# Fitting an antibody to ribosomal protein uL23

A surface that mixes charged side chains, small hydrophobic patches and exposed loop backbone poses an awkward problem: a binder gains by burying the nonpolar parts, but pays for polar groups it covers without offering them partners. That was the task here for an antibody Fv against large ribosomal subunit protein uL23 from Neisseria meningitidis serogroup A. All structures and binding effects came from computer modelling, and none was measured.

Target: MGMNQQRLTQVILAPIVSEKSNVLAEKRNQMTFKVLANATKPEIKAAVELLFGVQVASVTTVTTKGKTKRFGRTLGRRSDVKKAYVSLAAGQELDLEAAAAAADKE

Starting Fv: VH: EVQLVESGGGLVQPGGSLRLSCAASGYNFTFLAMHWVRQAPGKGLEWVARVRTARGTASYNQKFKGRFTLSVDNSKNTAYLQMNSLRAEDTAVYYCARDNLDWWGQGTLVTVSS VL: DIQMTQSPSSLSASVGDRVTITCRSSQSITDSDGYNSLHWYQQKPGKAPKLLIYTASNLESGVPSRFSGSGSGTDFTLTISSLQPEDFATYFCSQGLNRRTTFGQGTKVEIK

Computed backbone of the complex, before any changes:
């Protein structure tokens, strides 16, 4: 395989559960995850398959640039946010609430 | 690696009850719903119901609602199909299959006969 | 409930033949974005069904490329481009719109 399994357990930060993401899951079997900013589509696919025991059909990513904020006397920047839209094979629907609950415990 | 193992089938008289079990392994049981599908001898496939395993929330084929009840035990990664008021026409092999029917168990035979 | 009608109910064919099975739904099972809630299964005697094609046209892992699916709306087709001895089986379509599954009645493909 060639991918570091330790890396793969770190790629998915959290499932994103919202009104929009629930509609995508139900209508398209498409899940939304917050992922590491440097995560690649092959890494995200492998990570989702490893963590949730599902087969991934496709991955699409979008990065939102972090905003600049002041922290006392210093100027800081929030981290970039990368989202992954993951479509499951076989028309599977992952239970996003269950996945979010599992992620919170970790 | 994914395994679904049905059990609890057997011979039962009309009007009787039977509880089928589906033990799952090889994936996170609460992440995917579980289905029950039956097949009468020599006949086609008939969807019975599905249960969202995390919450125990079930949807039924209207034909069976009221007589059949799904439940789950997440500590055992097991789904159950409780069948009541059984009739001869309920004779079938009952399969469990994880959502969305990509992996099926081997089936368990239920025979309803005097 | 959405009714699924397969055609033909049975057919006889020889190894090497091209086989086409159709599945018609009583209402559209394709959404506005083109997503098809249509799946195909193969079942051999004494065995559980096996998923072949999901979402109308996508091959399940491990399924030979001689199997293909097409269609949208209410009309869908499973094609076996060159029938092999292991393909003699019963084939089912299903729809899963709104997480309420219905199956076609099945198509038995027999050796001639």
């Amino acid at each position: 395989m060639g991918m570091n399994q330790q890396r793969l357990t770190q790629v998915i930060l959290a499932p994103i559960v919202s009104e929009k993401s629930n509609v995508l899951a139900e209508k398209r079997n498409q899940m939304t995850f917050k992922v590491l900013a440097n995560a690649t589509k092959p890494e995200i696919k492998a990570a989702v398959e490893l963590l949730f025991g599902v087969q991934v059909a496709s991955v699409t990513t979008v990065t939102t640039k972090g905003k600049t904020k002041r922290f006392g006397r210093t100027l800081g920047r929030r981290s970039d946010v990368k989202k992954a839209y993951v479509s499951l094979a076989a028309g599977q629907e992952l239970d996003l609430e269950a996945a979010a609950a599992a992620a919170d415990k970790e | 690696e994914v395994q679904l193992v049905e059990s609890g089938g057997g011979l039962v008289q009309p009007g009787g009850s039977l509880r089928l079990s589906c033990a799952a392994s090889g994936y996170n049981f609460t992440f995917l719903a579980m289905h029950w599908v039956r097949q009468a001898p020599g006949k086609g496939l008939e969807w019975v119901a599905r249960v969202r395993t995390a919450r125990g929330t079930a949807s039924y084929n209207q034909k069976f609602k009221g007589r059949f009840t799904l439940s789950v035990d997440n500590s055992k990664n097991t789904a159950y199909l409780q069948m009541n008021s059984l009739r001869a026409e309920d004779t079938a092999v009952y399969y469990c299959a994880r959502d969305n029917l990509d992996w099926w168990g081997q089936g368990t035979l239920v025979t309803v006969s005097s | 409930d959405i009714q699924m009608t397969q055609s033909p109910s049975s057919l006889s064919a020889s190894v090497g033949d091209r086989v086409t099975i159709t599945c018609r739904s009583s209402q559209s099972i394709t959404d506005s974005d083109g997503y098809n809630s249509l799946h195909w299964y193969q079942q051999k005697p004494g065995k559980a069904p096996k998923l072949l094609i999901y979402t109308a046209s996508n091959l399940e892992s491990g399924v030979p490329s001689r199997f293909s699916g097409s269609g949208s709306g209410t009309d869908f087709t499973l094609t076996i481009s060159s029938l092999q001895p292991e393909d003699f089986a019963t084939y089912f379509c299903s729809q899963g719109l709104n997480r309420r599954t219905t199956f076609g009645q099945g198509t038995k493909v027999e050796i001639k």

Numbering runs sequentially along each chain, so it differs from standard antibody schemes. Each mutant was made from the incumbent, the best design up to then, and compared with it. The first incumbent was the starting Fv, which had no reliable placement on the target.

## 1. Heavy-chain N100W

This mutation put a bulky indole in CDR-H3, replacing an asparagine with no assignable contacts. Predicted affinity fell. The mutant did not settle on the target either, so extra aromatic surface here was not enough to anchor it.

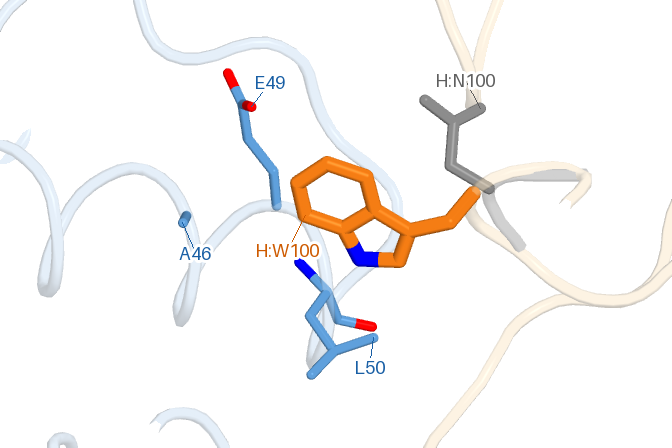
Heavy-chain N100W with target A46, E49 and L50, the old binder laid onto the new pose; in close-ups the old side chain is gray, the new one orange and target residues blue. Throughout, dashed lines are the polar contacts of just the one model drawn; the description keeps to bonds found in a majority of the models.

## 2. Light-chain Y54D

A framework tyrosine, its partners unknown, became aspartate. The mutant scored below the incumbent and remained unplaced. Trading a broad ring for a short carboxylate may have removed useful packing surface.

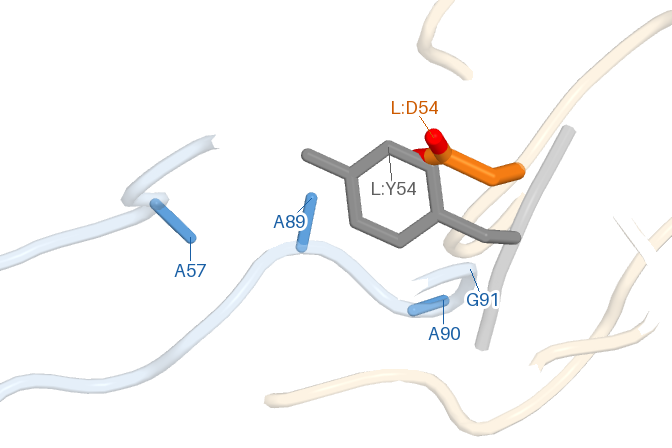
Light-chain Y54D with target A57, A89, A90 and G91.

## 3. Heavy-chain R50K

In CDR-H2, lysine replaced an arginine whose contacts were undefined. This was predicted to impair binding, again without a dependable pose. The charge was preserved, so the shape or hydrogen bonding of the guanidinium group may have mattered.

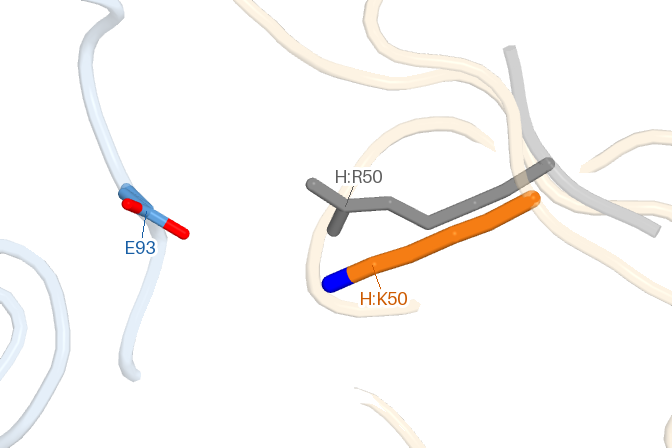
Heavy-chain R50K with target E93.

## 4. Light-chain T55K

A small CDR-L2 threonine with no established partner gave way to a long, cationic lysine. The mutant was predicted to bind more weakly. Its placement was too uncertain to show whether length or charge was responsible.

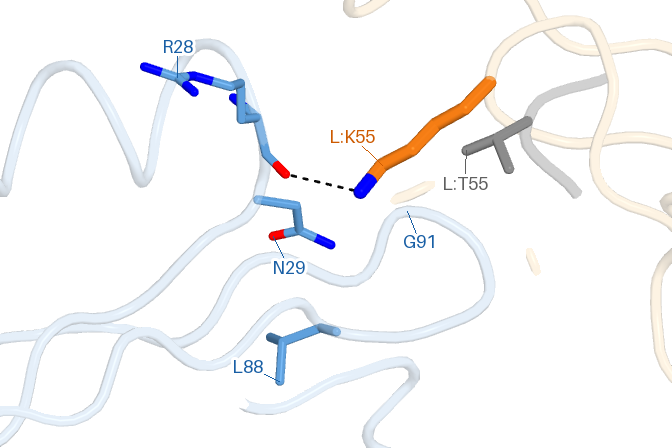
Light-chain T55K with target R28, N29, L88 and G91.

## 5. Heavy-chain F31M and R98Y

These mutations removed a ring from CDR-H1 and a positive charge from CDR-H3, neither with known contacts. Together they lowered predicted affinity. No convincing complex emerged, and their effects could not be separated.

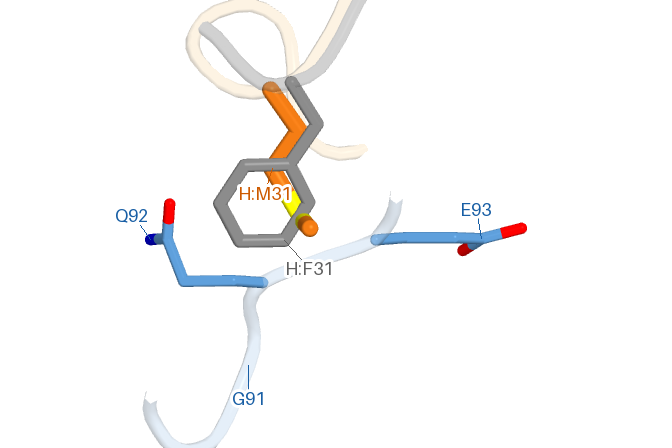
Heavy-chain F31M with target G91, Q92 and E93, the old binder laid onto the new pose.

## 6. Heavy-chain D99T

Neutral, branched threonine replaced a CDR-H3 aspartate that could not be matched to any target residue. The result scored below the incumbent, and there were no trustworthy contacts to explain why.

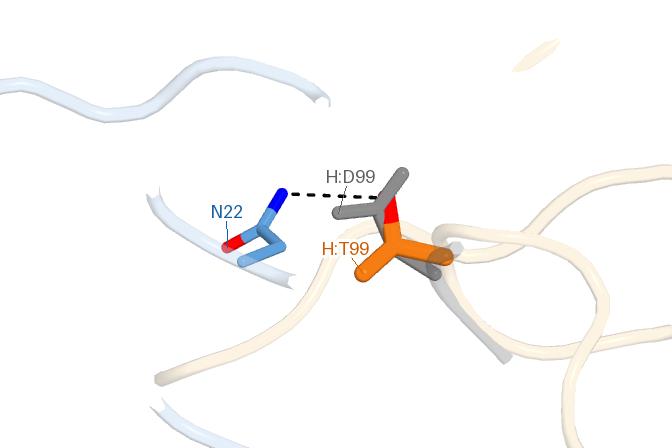
Heavy-chain D99T with target N22, the old binder laid onto the new pose.

## 7. Light-chain H39R

This histidine at the end of CDR-L1, also without defined partners, became a longer, positively charged arginine. Predicted binding weakened. The orientation stayed unresolved, leaving the cause open.

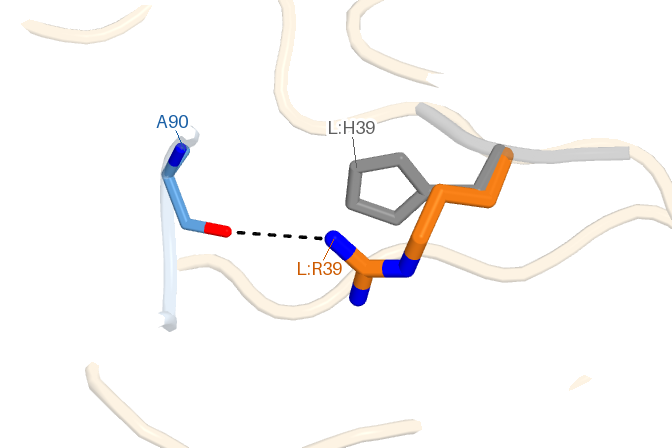
Light-chain H39R with target A90, the old binder laid onto the new pose.

## 8. Light-chain D33T

The mutation removed a negative charge from CDR-L1, at an aspartate with no identifiable contacts. It was predicted to impair binding. Neutralizing this position with threonine did not give the Fv a definite footing.

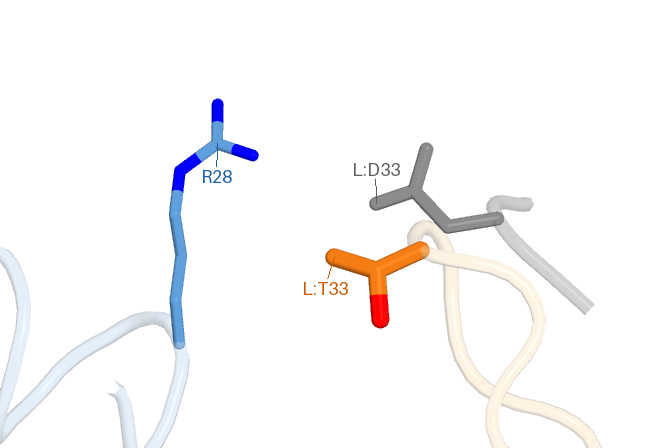
Light-chain D33T with target R28, the old binder laid onto the new pose.

## 9. Light-chain R99H

A CDR-L3 arginine of unknown role was shortened to a mostly neutral histidine. Predicted affinity dropped, and the pose remained uncertain. Lost reach or lost charge could have accounted for it.

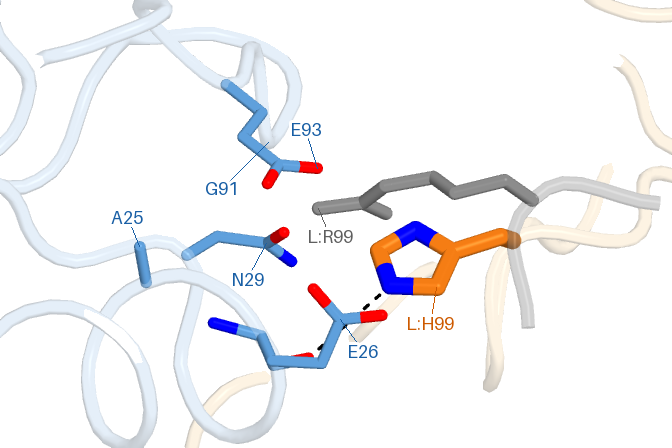
Light-chain R99H with target A25, E26, N29, G91 and E93.

## 10. Heavy-chain N100L

The CDR-H3 asparagine, still without assignable contacts, was changed to leucine. This mutant was predicted to bind more tightly and became the incumbent.

The Fv now had a credible pose, with heavy-chain L100 resting against target Q55 and Q92. Glutamine has a polar tip, but its methylene groups offer nonpolar surface. Since tryptophan had scored below asparagine, the position probably suited a compact aliphatic group better than a large ring.

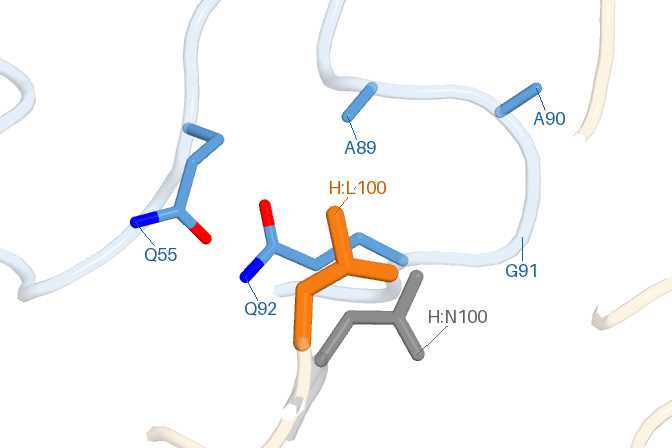
Heavy-chain N100L with target Q55, A89, A90, G91 and Q92, the old binder laid onto the new pose.

## 11. Light-chain G96N

Asparagine replaced a CDR-L3 glycine that only grazed target G91. Predicted affinity rose, and the mutation was kept alongside heavy-chain N100L.

The new amide hydrogen-bonded to the backbone of target A90, which a glycine has no side chain to reach. Heavy-chain A33 and R50 also gained packing against target E93. In exchange, heavy-chain D99 came close to the like charge of E93 and lost a backbone hydrogen bond to target Q92, while light-chain S37 left target A90. The new bond and the packing around E93 plausibly outweighed those costs.

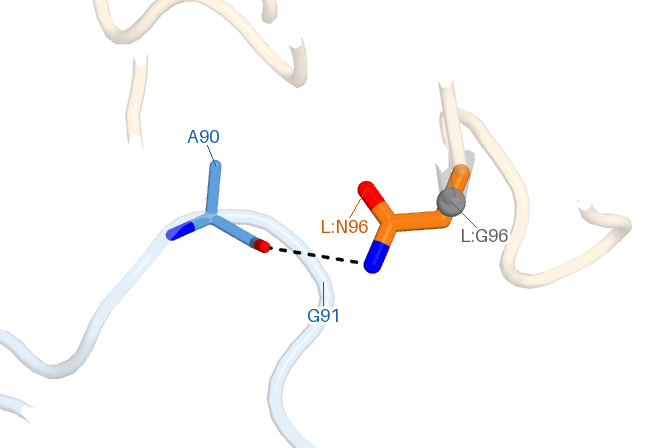
Light-chain G96N with target A90 and G91.

## 12. Light-chain E60D

This CDR-L2 glutamate, in marginal contact with target Q55, was shortened by one methylene. Predicted affinity was essentially unchanged, so the incumbent kept its glutamate.

Aspartate likewise only brushed Q55, and new packing of light-chain N96 against target G91 brought no clear benefit. With so little contact, either acid apparently served.

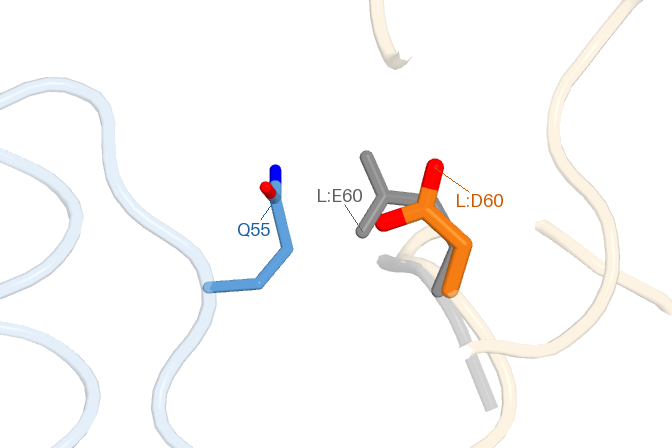
Light-chain E60D with target Q55.

## 13. Heavy-chain D99Q and D102E

Both CDR-H3 aspartates were replaced with longer residues. D99 had packed against target Q92 and E93 and hydrogen-bonded to Q92 and the E93 backbone, despite the nearby negative charge. D102 had packed against and hydrogen-bonded to target Q55. The double mutant scored far below the incumbent and was discarded.

The credible pose disappeared. Longer side chains may have disrupted closely spaced hydrogen bonds, outweighing any relief from repulsion. The decline with D99T was consistent with a need for aspartate at 99, but neither mutation here was tested alone.

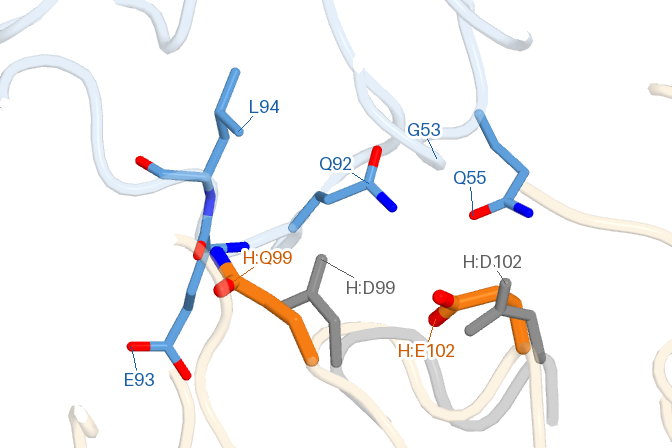
Heavy-chain D99Q and D102E with target G53, Q55, Q92, E93 and L94, the variant laid onto the earlier design's pose.

## 14. Light-chain Y35L

Leucine replaced a CDR-L1 tyrosine that lay against target A57 and S87 and hydrogen-bonded to S58. The mutation was predicted to improve binding and was carried forward.

The leucine made only glancing contact with target L88 and A90, so the contacts did not explain the gain. Perhaps the smaller side chain let the rest of the Fv seat more comfortably.

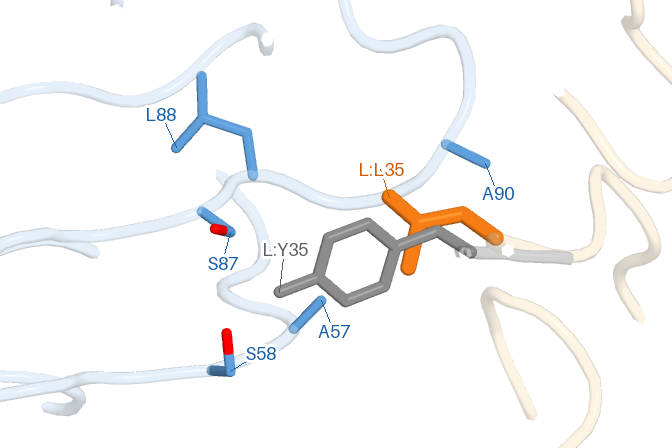
Light-chain Y35L with target A57, S58, S87, L88 and A90.

## 15. Heavy-chain D102S and light-chain D33N

Two acids became neutral polar residues. Heavy-chain D102 had been packed and hydrogen-bonded to target Q55, while light-chain D33 lay against target R28. Predicted affinity rose, and both mutations were kept.

S102 only skimmed target G53 and Q55, and N33 still packed against R28. Heavy-chain A33 gained a backbone-to-backbone hydrogen bond with target E93, heavy-chain D99 recovered its backbone bond to Q92, and heavy-chain L100 exchanged packing on A89 for Q92. A smaller residue at 102 may have let the loops settle, though neither mutation could be credited alone. The earlier decline with light-chain D33T cautioned against assuming that charge removal was enough.

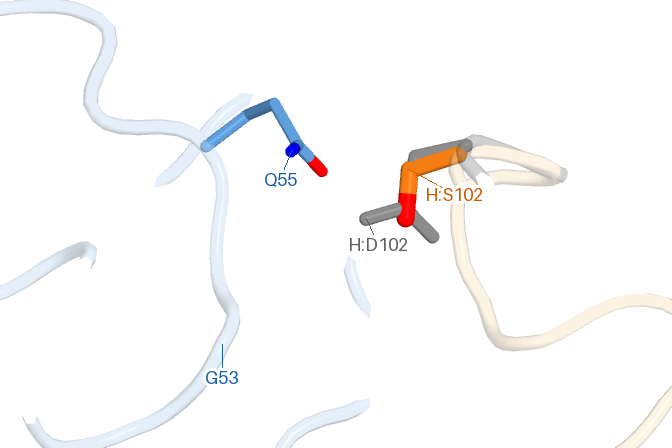
Heavy-chain D102S with target G53 and Q55.

## The resulting design

The best design carried heavy-chain N100L and D102S with light-chain D33N, Y35L and G96N. It scored far above the start, although its predicted interface was only moderately confident.

Final Fv: VH: EVQLVESGGGLVQPGGSLRLSCAASGYNFTFLAMHWVRQAPGKGLEWVARVRTARGTASYNQKFKGRFTLSVDNSKNTAYLQMNSLRAEDTAVYYCARDLLSWWGQGTLVTVSS VL: DIQMTQSPSSLSASVGDRVTITCRSSQSITDSNGLNSLHWYQQKPGKAPKLLIYTASNLESGVPSRFSGSGSGTDFTLTISSLQPEDFATYFCSQNLNRRTTFGQGTKVEIK

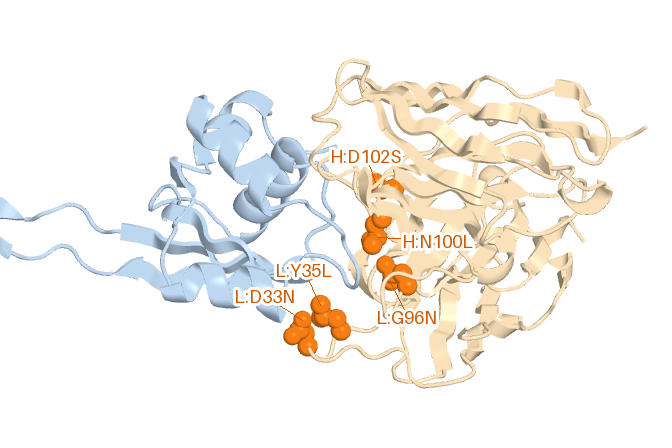
The whole final complex, with the target pale blue, the binder pale orange and side chains that differ from the start as orange spheres.

## What the predictions favored for this target

The modelled interface centered on two target loop segments, G53 to V56 and A89 to D95, and favored short polar groups that reached their backbone. Light-chain T55 and N96 hydrogen-bonded to the target A90 backbone, and light-chain N58 to that of neighboring A57. Heavy-chain D99 bonded to target Q92 and the E93 backbone, while heavy-chain R98 reached the G53 backbone.

The acidic stretch was met by arginines. Heavy-chain R50 formed a salt bridge with target E93, heavy-chain R55 paired with D95 and E97, and light-chain R99 packed against E93.

Packing called for matched shapes: leucine at heavy-chain 100 against target Q55 and Q92, and leucine at light-chain 35 beside A90. Heavy-chain F31 covered target F52, A98, A99 and A102. Light-chain Y54 lay on target Q55, V56 and A89 while hydrogen-bonding to K45 and E49.

The predictions disfavored tryptophan at heavy-chain 100 and, most strongly, lengthening heavy-chain 99 and 102 together. They also favored leaving heavy-chain R50 and D99 and light-chain Y54, T55 and R99 alone, though those single mutations were compared before a reliable pose existed. Small, neutral polar residues at heavy-chain 102 and light-chain 33 were supported only as a pair.